A proline in a loop of the target, a Nudix hydrolase domain-containing protein, offers a small nonpolar ring for a binder to lean on. The binder here is a minibinder of 63 residues. All structures and outcomes below are computed predictions, with no experiment behind them.

Target sequence: MSEIWELLDMNRQKTGILHERGVTVPDGLYHLVVEIWIQKPNGDLLLTQRHPDKPLGLKWECSRGSAVAGEDGVLAAHRELLEEAGIFAPLDDIQFKGYTMHSHYITETYLYESPTNDITFNLQAEEVVDAKWVAPNEIERNLDEVIPDLWHRYCKYIKVG

Starting binder sequence: SDDLDNFTEKEKVFYLLFYDYVKFRKEGGDFEEFKKIARKKYAKYSEYLPDLFDHLNDVLSYF

The predicted pose of the binder on its target:
């Protein structure tokens, strides 16, 4: 029942190496993590709250998770959003905005622009304990409540782009 | 699935610095003053600090 990843090289190219979650990722190889921002026409962003037993428990972030073997980043973003928040974002409407390199993983940042302010969420209880819509300046004013790099990636990839 | 399970020691120290600085900034402190305090508080991680201060400055450059 282990989650299986296909590892990427430093250029985000699939290597064909399959990796079981929980095993150390070798230096020079990276698993793919996706995050997806959902923005309403009024500018509000969806934040989800991490389960208290996770690292950085109870901190807020946008919807995110690891791509599994067989997925590209767009498909993973679509799946994670649906699973965590119950929001269906059509694949063609999910915009790739950029990526960030880490020691053993790569974060790809995506955006879905909701066509209406009426969009609602339905949480997956085991992974996400709460969700809320916030104006971007509320994130800026409450950096102690969110994961450390969240605002930087928003400013770099979503706000400017 | 959660990418944060695999924090290195350097990444964990960055987490601590980030929240320390956010608090210090709310109290009216500036970044140069914070760095002096952090060098004392995190002295056992001194080899990481130049890179972590650069990262912290970059993360917060959009404010």
């Amino acid at each position: 029942m282990s989650e299986i990843w296909e590892l990427l090289d430093m250029n985000r190219q699939k290597t064909g190496i399959l990796h079981e979650r929980g095993v150390t990722v070798p230096d020079g190889l990276y698993h793919l993590v996706v995050e997806i921002w959902i923005q309403k026409p009024n500018g509000d962003l969806l934040l989800t709250q991490r389960h208290p037993d996770k690292p950085l428990g109870l901190k807020w972030e946008c919807s995110r998770g690891s791509a599994v073997a067989g997925e590209d980043g767009v498909l993973a973003a679509h799946r994670e959003l649906l699973e965590e928040a119950g929001i269906f974002a059509p694949l063609d409407d999910i915009q790739f905005k950029g990526y960030t390199m880490h020691s053993h993983y790569i974060t790809e940042t995506y955006l879905y622009e909701s066509p209406t302010n009426d969009i609602t969420f339905n949480l997956q209880a085991e992974e996400v304990v709460d969700a809320k819509w916030v104006a971007p300046n509320e994130i800026e004013r409450n950096l102690d409540e969110v994961i450390p790099d969240l605002w930087h990636r928003y400013c770099k990839y979503i706000k400017v782009g | 699935s959660d990418d944060l399970d695999n924090f290195t020691e350097k990444e964990k120290v960055f987490y601590l610095l980030f929240y320390d600085y956010v608090k210090f900034r709310k109290e009216g402190g500036d970044f140069e003053e914070f760095k002096k305090i952090a060098r004392k508080k995190y002295a056992k991680y001194s080899e990481y600090l130049p890179d972590l201060f650069d990262h912290l400055n970059d993360v917060l450059s959009y404010f």

That proline is the target's P148. The binder's first helix lies across it and nearby target residues L143 and D144. The third helix and tail run past target H152, while the N-terminal loop reaches the target's basic R21, R50, K54 and R64. Every edit is made in the binder, on the best design so far, which at first is the starting design.

We begin with F to A at position 18, where the phenylalanine rests against target L143 and P148. The short version: likely far worse binding. The variant cannot be placed on the target with confidence, presumably because a methyl group leaves bare the nonpolar surface that the ring covered.

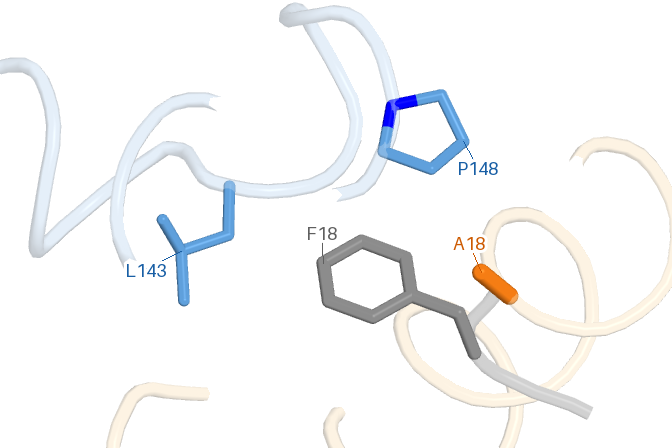
F to A at position 18 beside target L143 and P148, with the old side chain gray, the new one orange and target residues blue. Here and below, any dashes link polar atoms that lie close in one sampled model; the description keeps to bonds found in a majority of the models.

Next comes F to I at position 18, replacing the same ring on target L143 and P148. Given isoleucine, the variant is expected to fall far short of the best design so far. No reliable complex emerges. Hydrophobicity alone seems insufficient, as a short, branched side chain lacks the ring's reach and flat face.

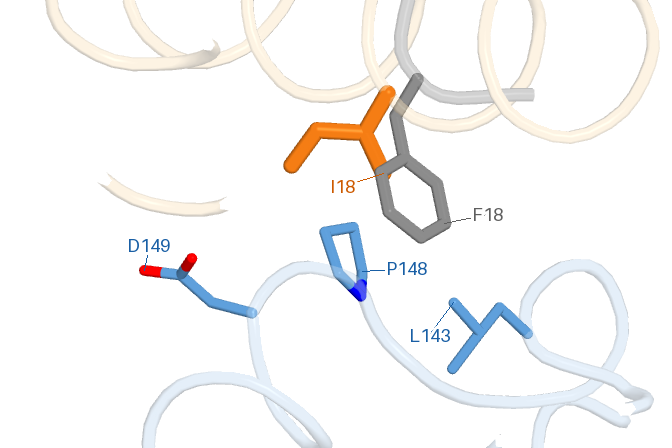
F to I at position 18, with target L143, P148 and D149.

Now take Y to Q at position 19. The tyrosine touches target K59, D144 and P148 and hydrogen bonds to the backbone of target V146. For this variant, predicted affinity falls sharply, and the binder's placement becomes uncertain. Glutamine can form hydrogen bonds, but probably cannot replace the aromatic packing.

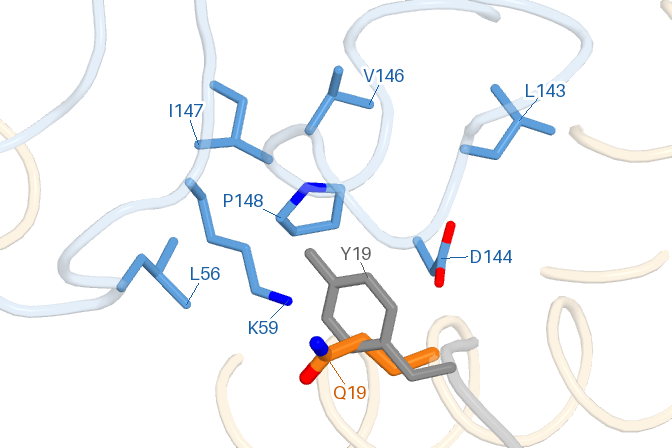
Y to Q at position 19, with target K59, D144, V146 and P148.

In the tail, Y to S at position 62 replaces a ring lying against target H152, C155 and K156. With serine, modelled binding comes out about equal to the best design so far. The serine hydrogen bonds to target H152, which may offset the lost packing, or that packing may count for little. A tie is not carried forward.

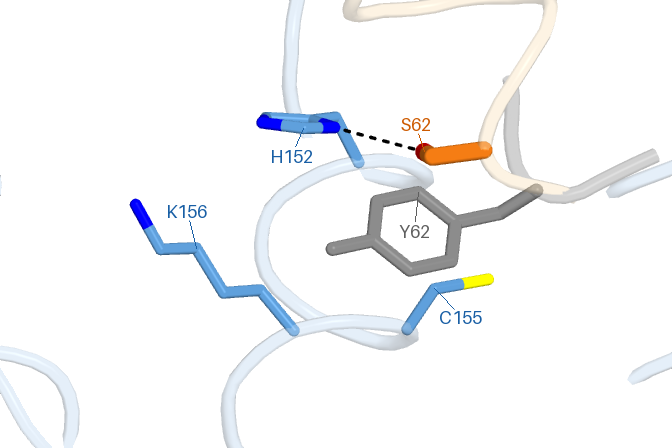
Y to S at position 62, with target H152, C155 and K156.

One variant pairs S to N at position 1 with F to Y at position 63. The serine hydrogen bonds to the backbone of target S66 and, through its own backbone, to target E127. The phenylalanine contacts target L143 and W151. In short, likely no change in binding. The asparagine only grazes the target, and the tyrosine meets target E140 and L143. Elsewhere, binder V59 gains a contact while binder L4 and E11 lose some. Both chain ends appear tolerant.

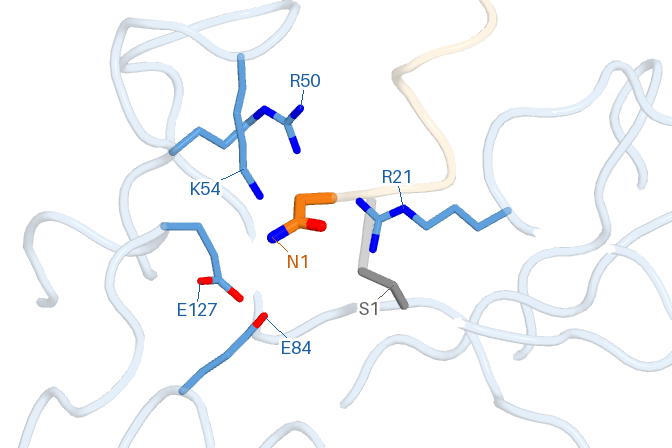
S to N at position 1, with the old binder laid onto the new pose near target R21, K54, E84 and E127.

Consider F to H at position 7 together with Y to Q at position 19. The phenylalanine touches target L56, and the tyrosine sits among target K59, D144, V146 and P148. Given both edits, binding is expected to fall well below that of the best design so far. There is no dependable bound structure. The glutamine alone already causes a large drop, so we cannot judge the histidine.

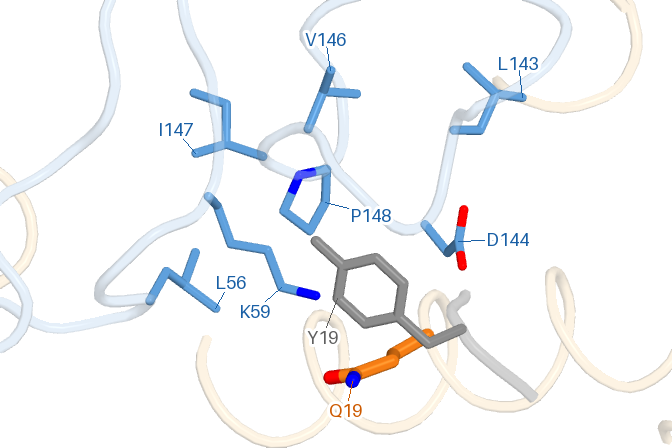
Y to Q at position 19, with target L56, K59, D144, V146 and P148.

E to L at position 11 replaces a first-helix glutamate that hydrogen bonds to target S103. For the leucine variant, computed affinity drops steeply, and no convincing complex forms. Leucine cannot make that bond, but other variants lose it at no apparent cost, so the contact does not explain the result.

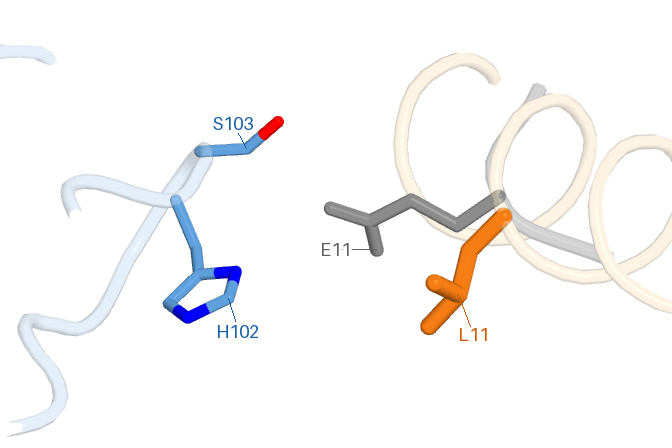
E to L at position 11, with the variant laid onto the earlier design's pose near target H102 and S103.

Back in the N-terminal loop, we have D to W at position 3. The aspartate touches target V33 and forms a salt bridge with target R64. With tryptophan, predicted binding comes out about level. The indole lies against target V33, R64, Y105 and I147 and hydrogen bonds to target E61, plausibly making up for the salt bridge.

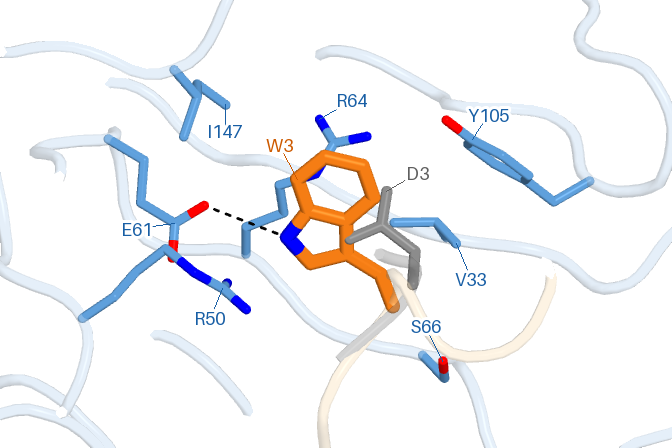
D to W at position 3, with target V33, E61, R64, Y105 and I147.

D to E at position 2 lengthens an acid that pairs with target R50 and touches target K54. The short version: binding is likely unchanged. The glutamate rests on target R21 instead, and binder L4 and H55 lose contacts. The original salt bridge appears dispensable.

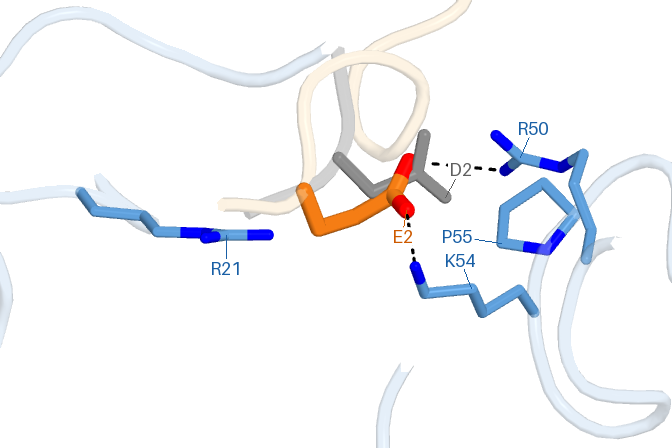
D to E at position 2, with target R21, R50 and K54.

Y to W at position 62 enlarges the ring facing target H152, C155 and K156. Given tryptophan, the variant is expected to match the best design so far. It keeps those neighbours and adds a hydrogen bond to H152, while binder H55 loses its bond to target D149. Since serine also ties, size seems to matter little here.

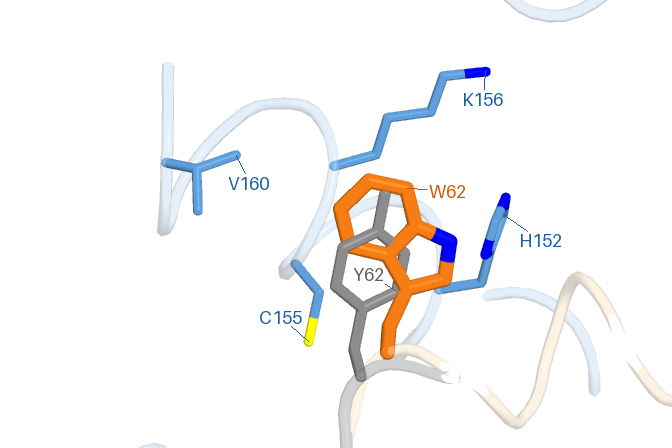
Y to W at position 62, with target H152, C155, K156 and V160.

Y to D at position 19 replaces the tyrosine that covers target P148 and bonds to the backbone of target V146. For this variant, modelled affinity falls a long way, leaving no trustworthy placement. As with glutamine, the missing ring is the likely cause, and a negative charge near target D144 may add to the cost.

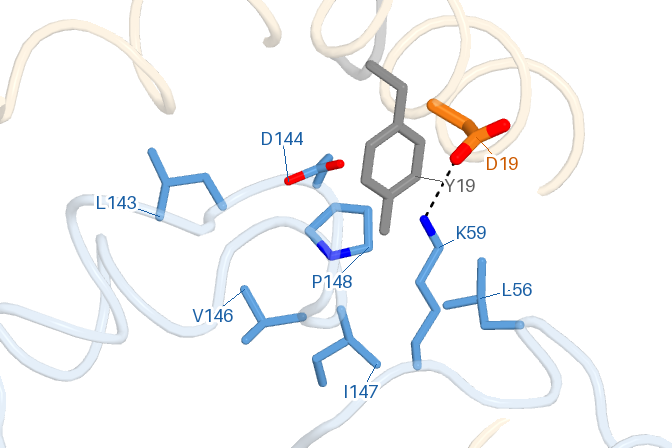
Y to D at position 19, with target K59, D144, V146 and P148.

F to L at position 18 again changes the side chain on target L143 and P148. With leucine, predicted binding comes out much weaker, and the binder finds no well-defined seat. Alanine, isoleucine and leucine now agree, suggesting that this patch needs a broad aromatic face.

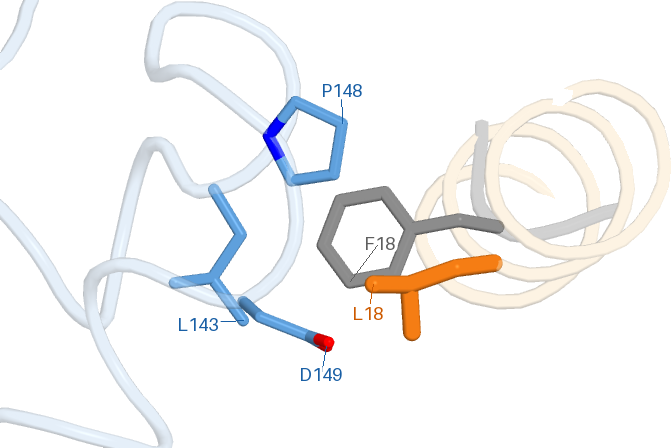
F to L at position 18, with target L143, P148 and D149.

Now combine D to P at position 2 with F to Y at position 18. The aspartate contacts target R50 and K54, and the phenylalanine target L143 and P148. In brief, likely no change in binding. The proline only brushes target R21, and binder L4, E11 and H55 lose contacts. The tyrosine stays on target P148 and hydrogen bonds to the backbone of target L143, consistent with the ring being what matters.

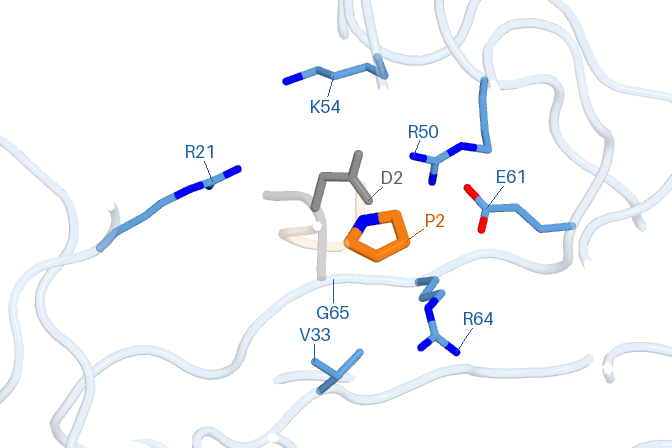
D to P at position 2, with target R21, R50, K54 and R64.

In the third helix, L to F at position 60 changes a residue with no steady contact with the target. Given phenylalanine, the variant is expected to surpass the best design so far. The ring reaches target L143, probably extending the nonpolar cover supplied by binder F18 and V22. This edit is carried forward.

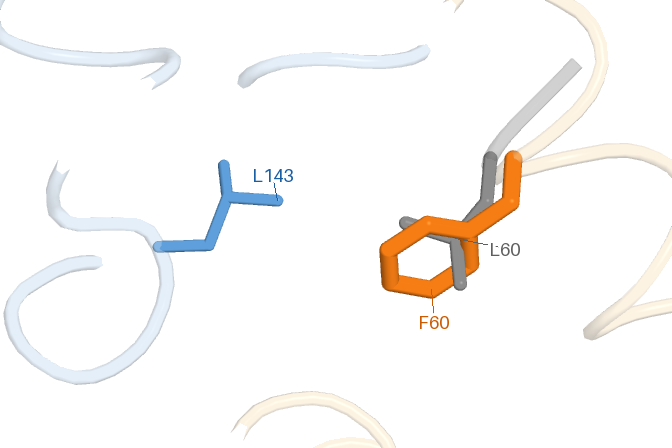
L to F at position 60, with target L143.

On that background come D to E at position 2 and L to W at position 4. The aspartate now pairs with target K54, and the leucine touches target R50, P55 and L56. For this variant, predicted affinity stays level. The tryptophan keeps those partners and adds target I147, and binder D3 and N6 gain contacts. The glutamate meets target R21 but also approaches target E127, so repulsion may cancel any gain. Neither edit is kept.

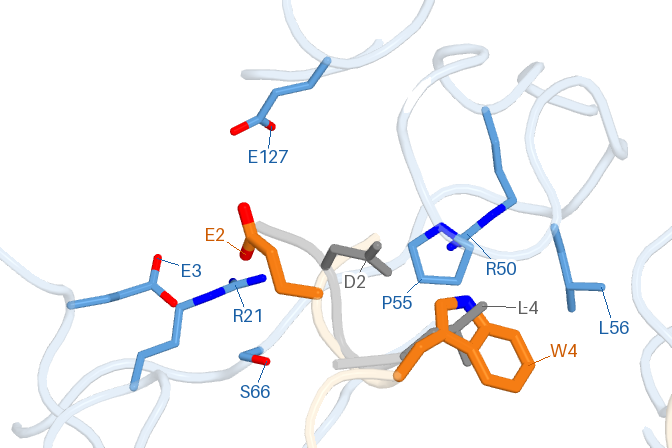
D to E at position 2 and L to W at position 4, with target R21, R50, P55, L56 and E127.

Take Y to F at position 15 with F to N at position 63. The tyrosine lies on target L56 and P148, and the terminal phenylalanine on target E140, L143 and W151. With both edits, modelled binding comes out stronger. Binder F15 keeps the same partners, binder N63 makes no lasting contact, and binder L4 shifts from target R50 and L56 to Y105. Removing a hydroxyl may suit the nonpolar patch, and binder F60 may make the terminal ring redundant, but we cannot separate the effects. Both edits are carried forward.

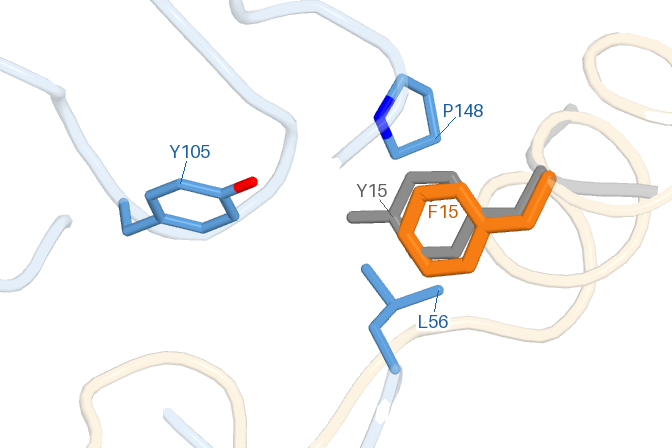
Y to F at position 15, with target L56, Y105 and P148.

F to M at position 15 then swaps the ring on target L56 and P148 for a flexible chain. The short version: likely the same binding. Methionine reaches both residues, so nonpolar bulk seems sufficient here. The phenylalanine stays.

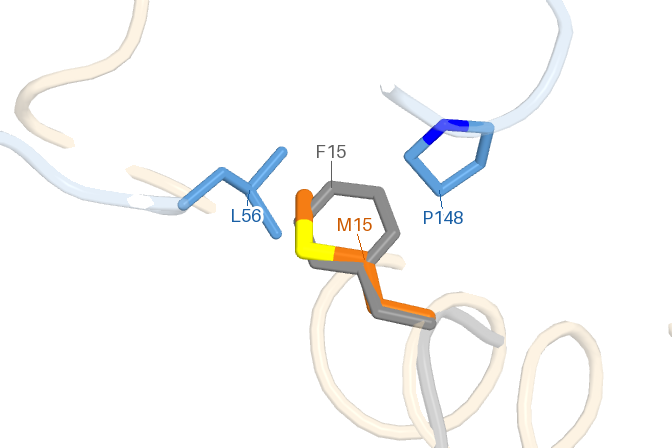
F to M at position 15, with target L56 and P148.

F to P at position 7 alters a loop residue that now touches target P55. Given proline, the variant is expected to bind better than the best design so far. The proline keeps that contact, binder D3 gains packing and a hydrogen bond with target Y105, and binder L4 moves from target Y105 to R50. Proline restricts the backbone and may hold the loop in a useful shape. The edit is carried forward.

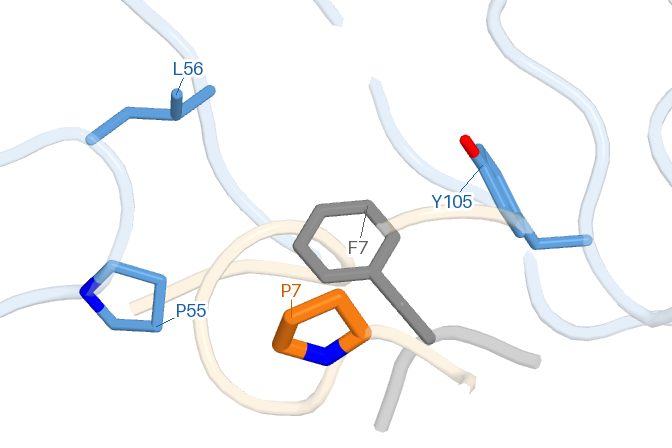
F to P at position 7, with target P55, L56 and Y105.

Another variant joins S to W at position 1 with L to F at position 4. The serine hydrogen bonds to target R21 through both side chain and backbone, and the leucine contacts target R50 and I147. For this pair, computed affinity falls. The tryptophan's backbone bonds to target H102 instead, and the phenylalanine adds target L56, but binder D2 loses its salt bridge to target R50 and binder D3 leaves target V33. The added bulk may displace the loop, though neither edit can be blamed alone. Both are dropped.

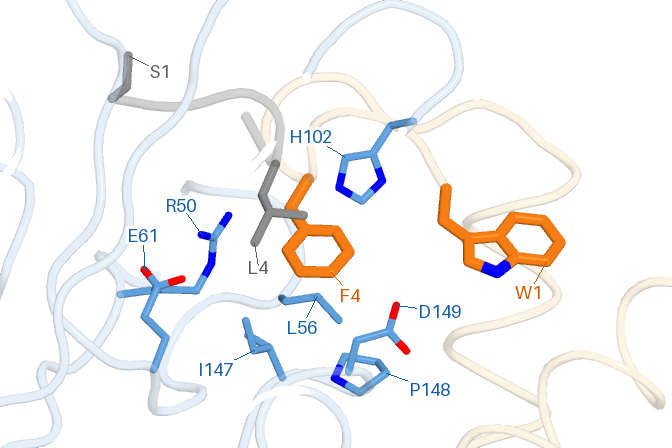
L to F at position 4 and S to W at position 1, with target R50, L56, H102 and I147.

The best design overall therefore carries F to P at position 7, Y to F at position 15, L to F at position 60 and F to N at position 63. Its interface is modelled with confidence, and it is predicted to bind far better than the start.

Final binder sequence: SDDLDNPTEKEKVFFLLFYDYVKFRKEGGDFEEFKKIARKKYAKYSEYLPDLFDHLNDVFSYN

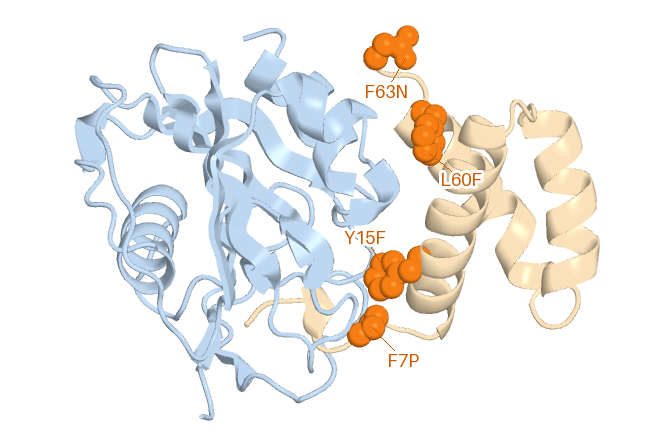
The whole final complex, with the target pale blue, the binder pale orange and the side chains that differ from the start as orange spheres.

What the predictions favor above all is aromatic cover around the target's L143 and P148. Binder position 18 wants a ring, with phenylalanine retained and tyrosine tolerated in a paired edit. Position 19 wants tyrosine, which both packs and bonds to the backbone of target V146. Around this core, the predictions favor a nonpolar phenylalanine or methionine at position 15, against target L56 and P148, and phenylalanine at position 60, reaching target L143.

In the binder's N-terminal loop, they favor proline at position 7. The best design also has acids at positions 2, 3 and 5 facing the target's basic residues, although positions 2 and 3 accept quite different side chains. In the tail, position 62 is permissive, and position 63 needs no ring in a design with binder F15 and F60.

The edits to avoid, on these predictions, are aliphatic residues at position 18, smaller polar or acidic residues at position 19, leucine in place of the glutamate at position 11, and large aromatics at positions 1 and 4 together.